Biochemist: The target is a SnoaL-like domain-containing protein from Gammaproteobacteria.

Target sequence: MKPLDIANHYFKLSNESDFDEITKMFRDNSTFYSAKHELFLGVNDIMAMQRLHHGSYKQLQWKVKSMEEIKPGIIHFDFDFEGETQAGERIEYSGLEDVVIHAGKIQHIHVRLKDASRR

Starting minibinder sequence: SLEEAIEEFLEALEAGDPDFTIEEQEETFRELVEEFYDYLEEALENGELVEEAIDLYLMLVLAAEQVGSEEAKKINKKLLKRYAKFIRAIAAAQ

Modelled complex:
């Protein structure tokens, strides 16, 4: 699969909260840098964070606005996030995400926020 | 430029030249990471996070996986932590 197809599939699975299939996309030593400036080392730590984050919402969705392979094996895209927390609060923000892919697996994910969500 | 040096390194890794030994790959990777640390120090001093810093970081993470040795993994773990510390320092200054 091409890196762009892998990144698209990751977002599809993320919107479905399909943690078992998401887990298969990472290596044991994959890493994740979150928009809260937290570093997660290894697939188990990444998936524990993913389960907690998704589990804090009744409903969530990432909408990809653009997606581009900016360097070989590095996919850059921007997205809008929306969700309803378990307490009923609506959360919306925009972000940028980079996915580092090698040999068909996700090696690293880097997420940051865009200022637009603060309005 | 540092970006060109990293791109050339990635191309050399992809080419799979048997004369480019694992020890040479590790030393080159270490040198590029040290240059990136200098880049980060300058960026922190200027109080700016630039898109180029993120691109350099991501390319180095990819390079670490392509080298794939235990030494490259150790260097990459330090790189990831240093980057996280750098970004937190910039975020705190703003």
């Amino acid at each position: 699969m091409k890196p762009l197809d892998i990144a698209n599939h990751y977002f599809k699975l993320s919107n479905e909260s399909d943690f078992d299939e998401i887990t298969k996309m990472f290596r044991d030593n994959s890493t994740f840098y979150s928009a809260k400036h937290e570093l997660f080392l290894g697939v188990n730590d990444i998936m524990a964070m993913q389960r907690l984050h998704h589990g804090s919402y009744k409903q969530l969705q990432w909408k990809v606005k653009s997606m581009e392979e900016i360097k070989p094996g590095i996919i850059h895209f921007d997205f809008d996030f929306e969700g309803e927390t378990q307490a009923g609060e609506r959360i919306e923000y925009s972000g940028l995400e980079d996915v580092v892919i090698h040999a068909g697996k996700i090696q690293h994910i880097h997420v940051r926020l865009k200022d637009a969500s603060r309005r | 430029s540092l970006e060109e040096a990293i791109e050339e390194f990635l191309e050399a890794l992809e080419a799979g030249d048997p004369d480019f030994t694992i020890e040479e790959q590790e030393e080159t990777f270490r040198e590029l990471v040290e240059e990136f640390y200098d880049y980060l120090e300058e960026a922190l001093e200027n109080g700016e996070l630039v898109e180029e810093a993120i691109d350099l970081y991501l390319m180095l993470v990819l390079a670490a996986e392509q080298v794939g040795s235990e030494e490259a993994k150790k260097i990459n773990k330090k790189l990831l932590k240093r980057y996280a510390k750098f970004i937190r320092a910039i975020a705190a200054a703003q």

Structural biologist: All structures and binding effects here are computed predictions, not measurements.

Biochemist: Could L to W at binder position 80 weaken the interaction?

Structural biologist: Yes, it is predicted to weaken it greatly, so the starting design remains our reference. L80, on helix 4, rests against target T31 and L39. With tryptophan, the binder has no reliable placement, suggesting that the large ring does not fit there.

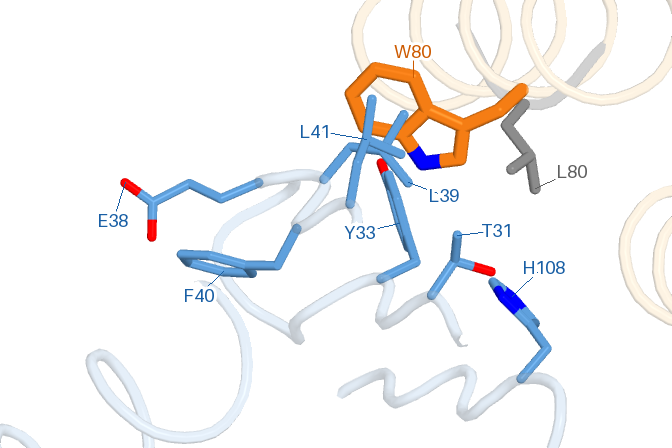
L to W at position 80, overlaid on the reference pose, with the old side chain gray, the new one orange and target residues, including T31 and L39, blue. In every panel, a dashed line is a polar contact in that particular model; only those that persist from model to model count as bonds in the text.

Biochemist: Is predicted binding enhanced by E to Q at position 3 with V to F at position 61?

Structural biologist: No, it is sharply diminished. Binder E3 forms a salt bridge with target K71, and V61 touches target H108, but the variant finds no convincing pose. Lost charge pairing or crowding by phenylalanine could be responsible.

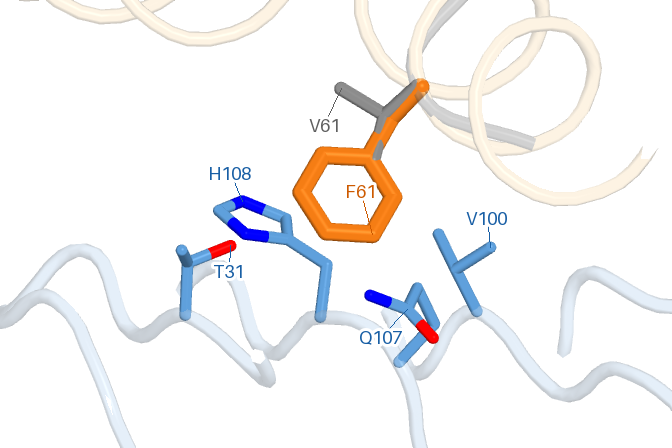
V to F at position 61, overlaid on the reference pose near target V100, Q107 and H108.

Biochemist: Does I to E at position 22 with G to P at position 47 improve binding?

Structural biologist: Yes, in the prediction, and this becomes the reference. Neither position keeps contact with the target before or after, while binder K77 and I87 lose target L41 and H37, respectively. The contacts don't explain the gain, though proline might stiffen the start of helix 3.

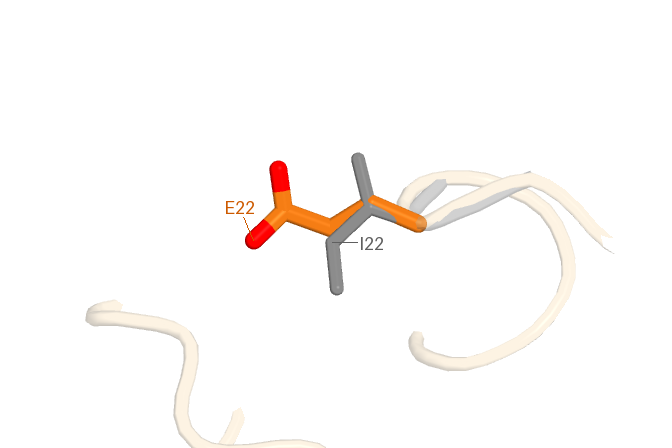
I to E at position 22, with no target residue close enough to show.

Biochemist: How would you sort Q to M at position 66: stronger binder, weaker binder or no change?

Structural biologist: A stronger predicted binder, so M66 is carried forward. Both side chains lie against target H102. Methionine is less polar, but the unchanged contact offers no clear reason for the gain.

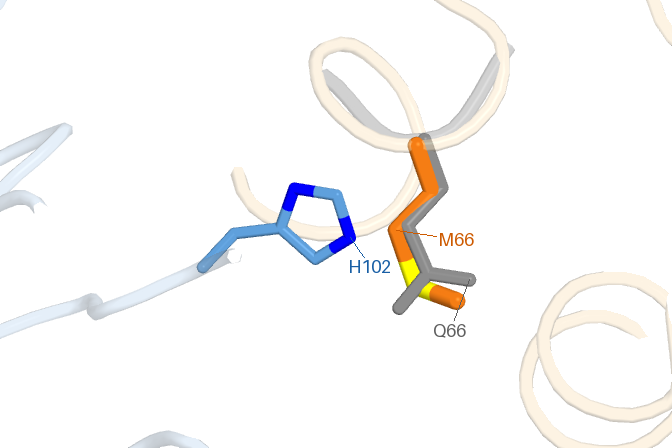
Q to M at position 66, beside target H102.

Biochemist: Is D to L at position 55 with E to K at position 65 predicted to improve on the reference?

Structural biologist: No, it is roughly equal, and neither is kept. Binder D55 only grazes target I70, whereas leucine settles against I70 and K71. Lysine at 65 replaces a salt bridge to target R27 with neighbouring positive charges. These effects may cancel, or both may be small.

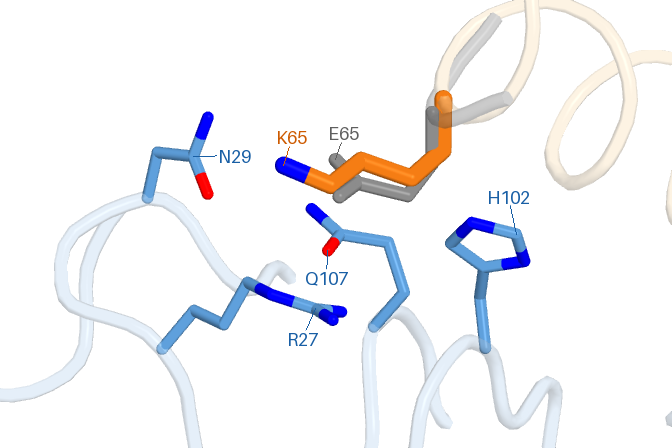
E to K at position 65, near target R27, H102 and Q107.

Biochemist: Could L to I at position 62 with A to E at position 84 weaken the interaction?

Structural biologist: Yes, a large loss is predicted. Binder L62 meets target V100 and H102, and A84 sits against target Y33; the variant cannot be placed with confidence. Isoleucine branches nearer the backbone and glutamate adds bulk and charge, so either might spoil a close fit.

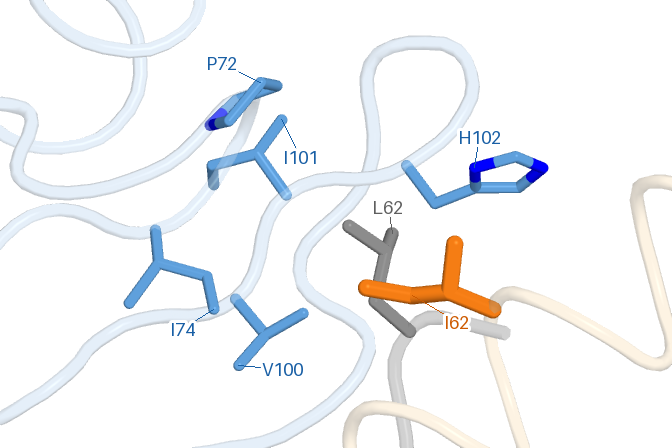
L to I at position 62, near target I74, V100 and H102.

Biochemist: Is binding enhanced by I to V at both positions 54 and 87?

Structural biologist: No, it is expected to be essentially unaltered, so the reference stands. Binder residue 54 keeps target R112 but loses H110, which binder L58 picks up. Residue 87 keeps target Y33 and adds H37. Slightly smaller hydrophobic side chains seem adequate.

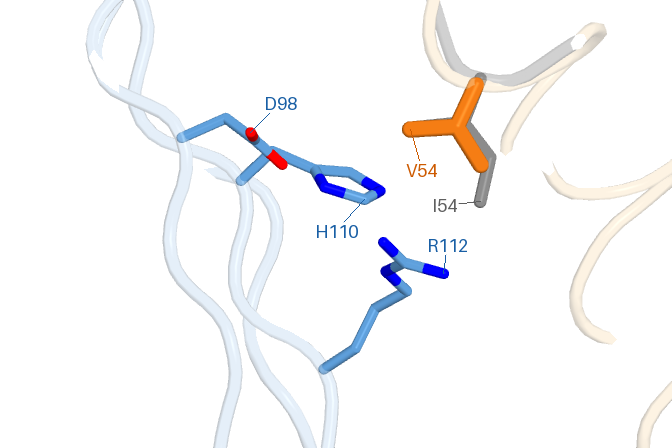
I to V at position 54, near target D98, H110 and R112.

Biochemist: Does E to A at position 65 with I to M at position 87 improve binding?

Structural biologist: Yes, predicted binding improves, and both join the reference. Binder A65 gives up the salt bridge to target R27 but still touches H102 and Q107, while M87 stays on target Y33. Target H110 gains binder Y57 and L58 and loses I54, and binder L62 trades target H102 for I74. This repacking may help, but neither substitution can be credited alone.

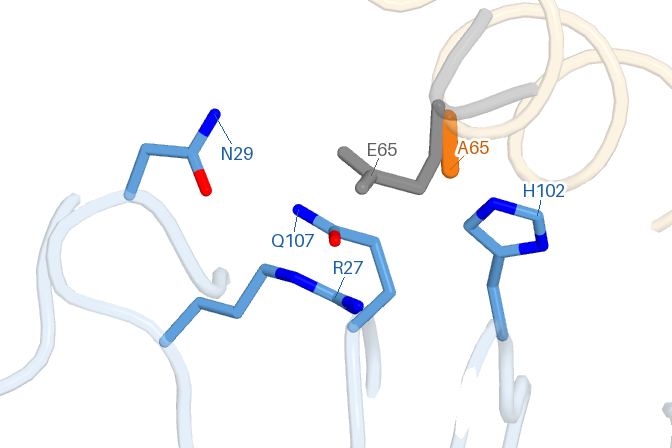
E to A at position 65, near target R27, H102 and Q107.

Biochemist: Sort M to Q at position 66 with L to A at position 80: stronger, weaker or no change?

Structural biologist: No predicted change, so neither is kept. Binder Q66 still meets target H102, and A80 retains target L39 but not T31. Binder Y57 loses its hydrogen bond to target H108, while V61 gains target V100 and Q107, perhaps compensating.

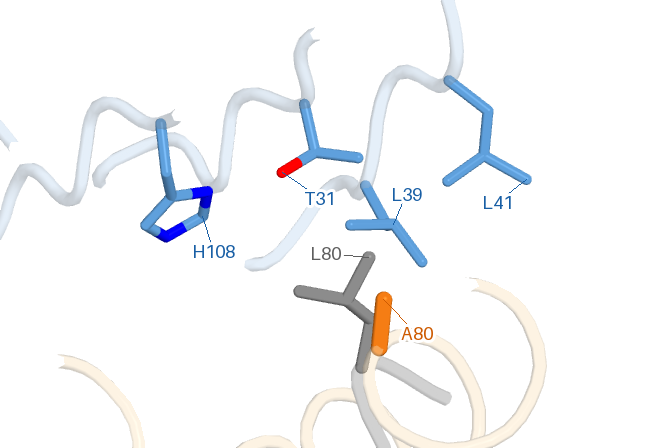
L to A at position 80, near target T31 and L39.

Biochemist: Would A to L at position 12 with M to Q at position 66 be an improvement?

Structural biologist: No, it is modelled as roughly equal to the reference, which stays. Binder residue 12 has no lasting target contact either way, and residue 66 stays on target H102. Methionine's earlier advantage may depend on context.

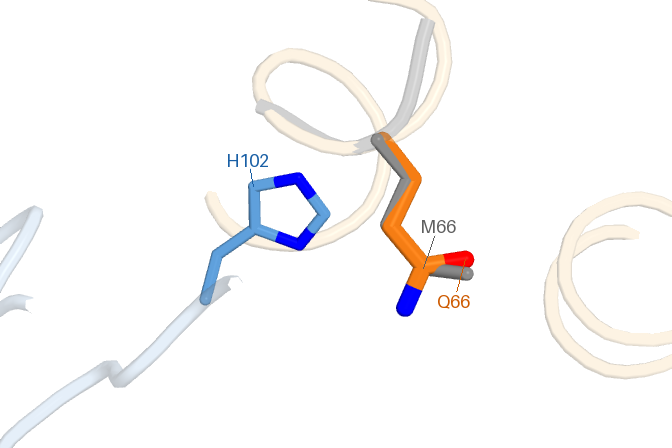
M to Q at position 66, beside target H102.

Biochemist: Could L to I at position 62 with A to H at position 65 weaken the interaction?

Structural biologist: Yes, it is expected to, and both are dropped. Binder residue 62 keeps target V100 but exchanges I74 for G73, while H65 touches target H102 and Q107 as alanine does. Both variants containing I62 fare worse, hinting that leucine's shape matters, though neither isolates it.

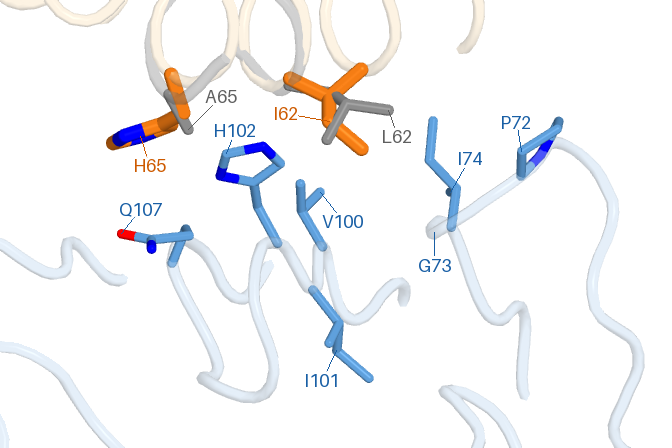
L to I at position 62 and A to H at position 65, near target G73, I74, V100, H102 and Q107.

Biochemist: Is binding enhanced by P to E at position 18 with L to A at position 80?

Structural biologist: No, predicted binding is essentially unaltered, and the reference holds. Binder residue 18, in a loop, makes no consistent target contact in either form. A80 again loses target T31, and binder Y57 its hydrogen bond to target H108, so both contacts look dispensable here.

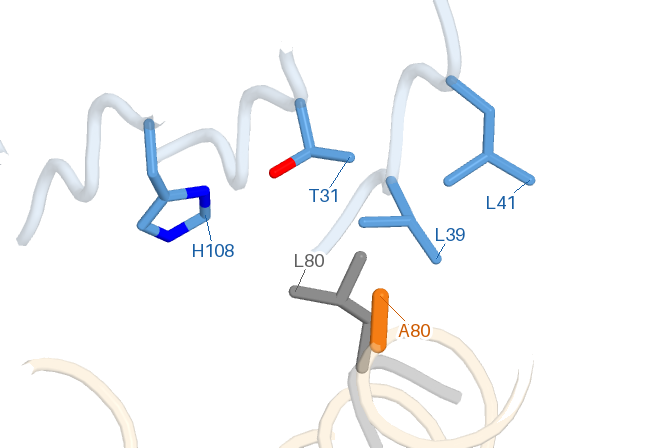
L to A at position 80, near target T31, L39 and H108.

Biochemist: Does M to A at position 87 improve binding?

Structural biologist: No, the computed effect is roughly neutral, so M87 stays. Alanine still reaches target Y33, which suggests that this contact needs no long side chain.

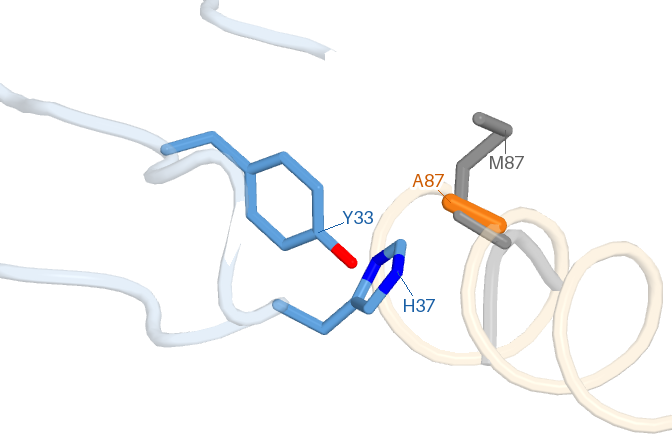
M to A at position 87, near target Y33 and H37.

Biochemist: Where does E to T at position 7 fall: stronger, weaker or no change?

Structural biologist: No change is predicted, and E7 remains. Threonine loses the salt bridge to target K71 and forms nothing stable instead. Binder E3 also pairs with that lysine, which may make E7 redundant.

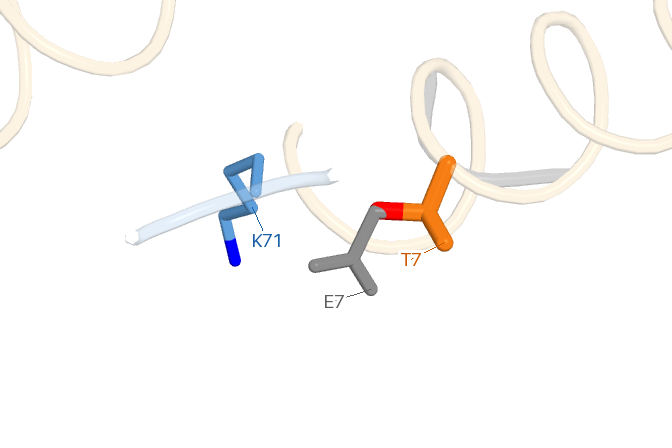
E to T at position 7, near target K71.

Biochemist: Is A to R at position 65 with K to E at position 81 predicted to beat the reference?

Structural biologist: No, they are about level, so neither substitution is adopted. Binder R65 keeps target H102 and Q107 and reaches R27, where repulsion might offset the added packing. Binder K81 merely brushes target L39 and L41, and glutamate brushes only L39.

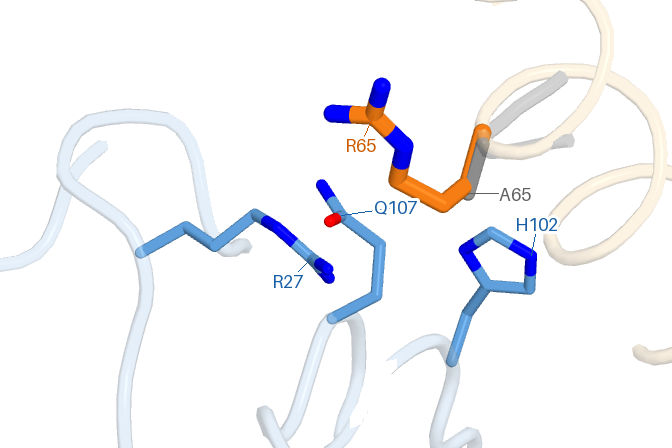
A to R at position 65, near target R27, H102 and Q107.

Biochemist: Could V to S at position 61 with K to W at position 77 weaken the interaction?

Structural biologist: Unlikely; predicted binding stays similar, and the reference is unchanged. Serine largely gives up valine's contact with target H108. Tryptophan keeps target L41, adds N29 and G42, and hydrogen-bonds to the N29 backbone. A gain at one site may mask a loss at the other.

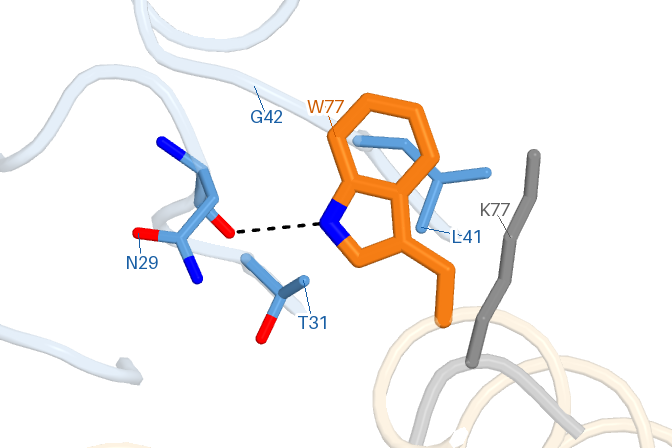
K to W at position 77, near target N29, L41 and G42.

Biochemist: Is binding enhanced by M to E at position 66 with K to R at position 73?

Structural biologist: No, modelled binding hardly moves, and neither is kept. Glutamate lies against target H102 as methionine does, while either basic residue at binder position 73 only skims target N29.

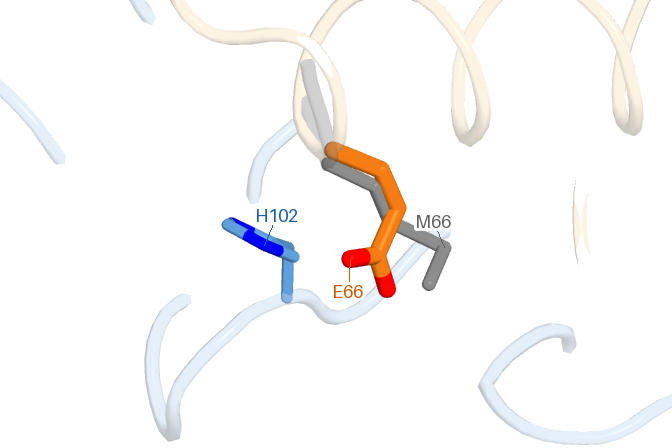
M to E at position 66, beside target H102.

Biochemist: Does E to Y at position 7 improve binding?

Structural biologist: No, it is predicted to be roughly neutral, so E7 stays. Tyrosine finds no lasting contact to replace the salt bridge with target K71, again suggesting that this bridge contributes little.

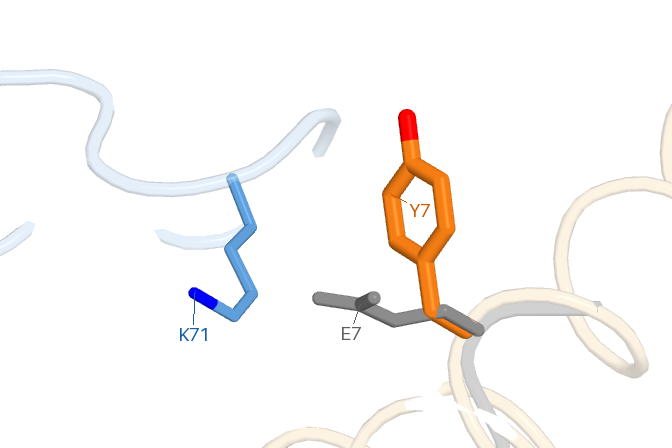
E to Y at position 7, near target K71.

Biochemist: Which bin takes E to K at position 31 with L to A at position 80: stronger, weaker or no change?

Structural biologist: No change in predicted binding, so the reference stands. Binder residue 31 has no persistent target contact with either charge. A80 keeps only target L39, and binder Y57 and L58 slip off target H110, apparently at little cost.

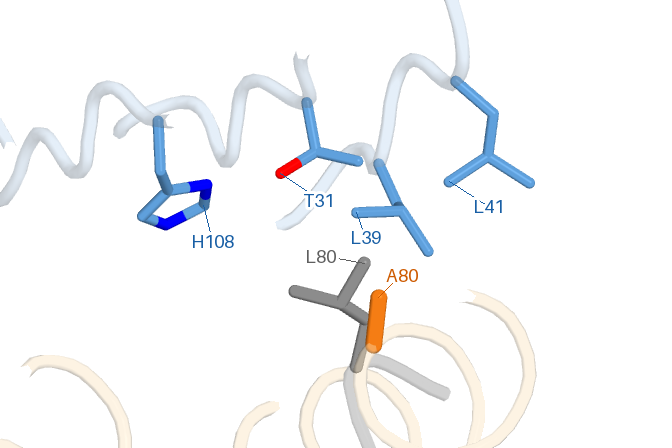
L to A at position 80, near target T31, L39 and L41.

Biochemist: Which design is best overall?

Structural biologist: The one carrying E22, P47, A65, M66 and M87. It is predicted to bind far better than the start, with a confidently modelled interface.

Its sequence: SLEEAIEEFLEALEAGDPDFTEEEQEETFRELVEEFYDYLEEALENPELVEEAIDLYLMLVLAAAMVGSEEAKKINKKLLKRYAKFMRAIAAAQ

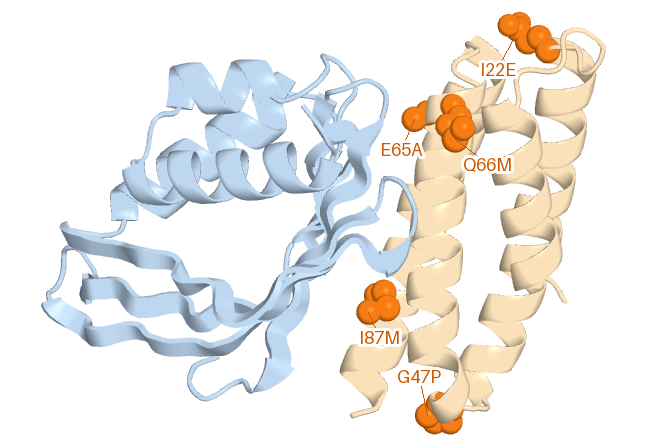
The final complex, with the target pale blue, the binder pale orange and the side chains that differ from the start as orange spheres.

Biochemist: What does this target want from a binder?

Structural biologist: The predictions favor largely hydrophobic faces of helices 3 and 4 laid across the target's strands. On helix 3, binder L58 and L62 cover target I74, with L62 also on V100, while binder Y57 and V61 meet target H108. Binder A65 and M66 sit by target H102, though both positions accept charged residues in paired substitutions.

On helix 4, position 80 takes leucine or alanine against target L39, and binder Y83, A84 and M87 gather around target Y33, with smaller nonpolar side chains tolerated at 87. Binder Y57, L58 and Y83 are never varied, so their importance is inferred from contacts alone. The same holds for binder E51, paired with target R112, and R88, bonded to the backbone of target H37.

The salt bridges from binder positions 7 and 65 appear optional. The predictions argue most directly against tryptophan at 80. From paired substitutions only, they also counsel caution with isoleucine at 62, phenylalanine at 61, glutamate at 84, histidine at 65 and glutamine at 3.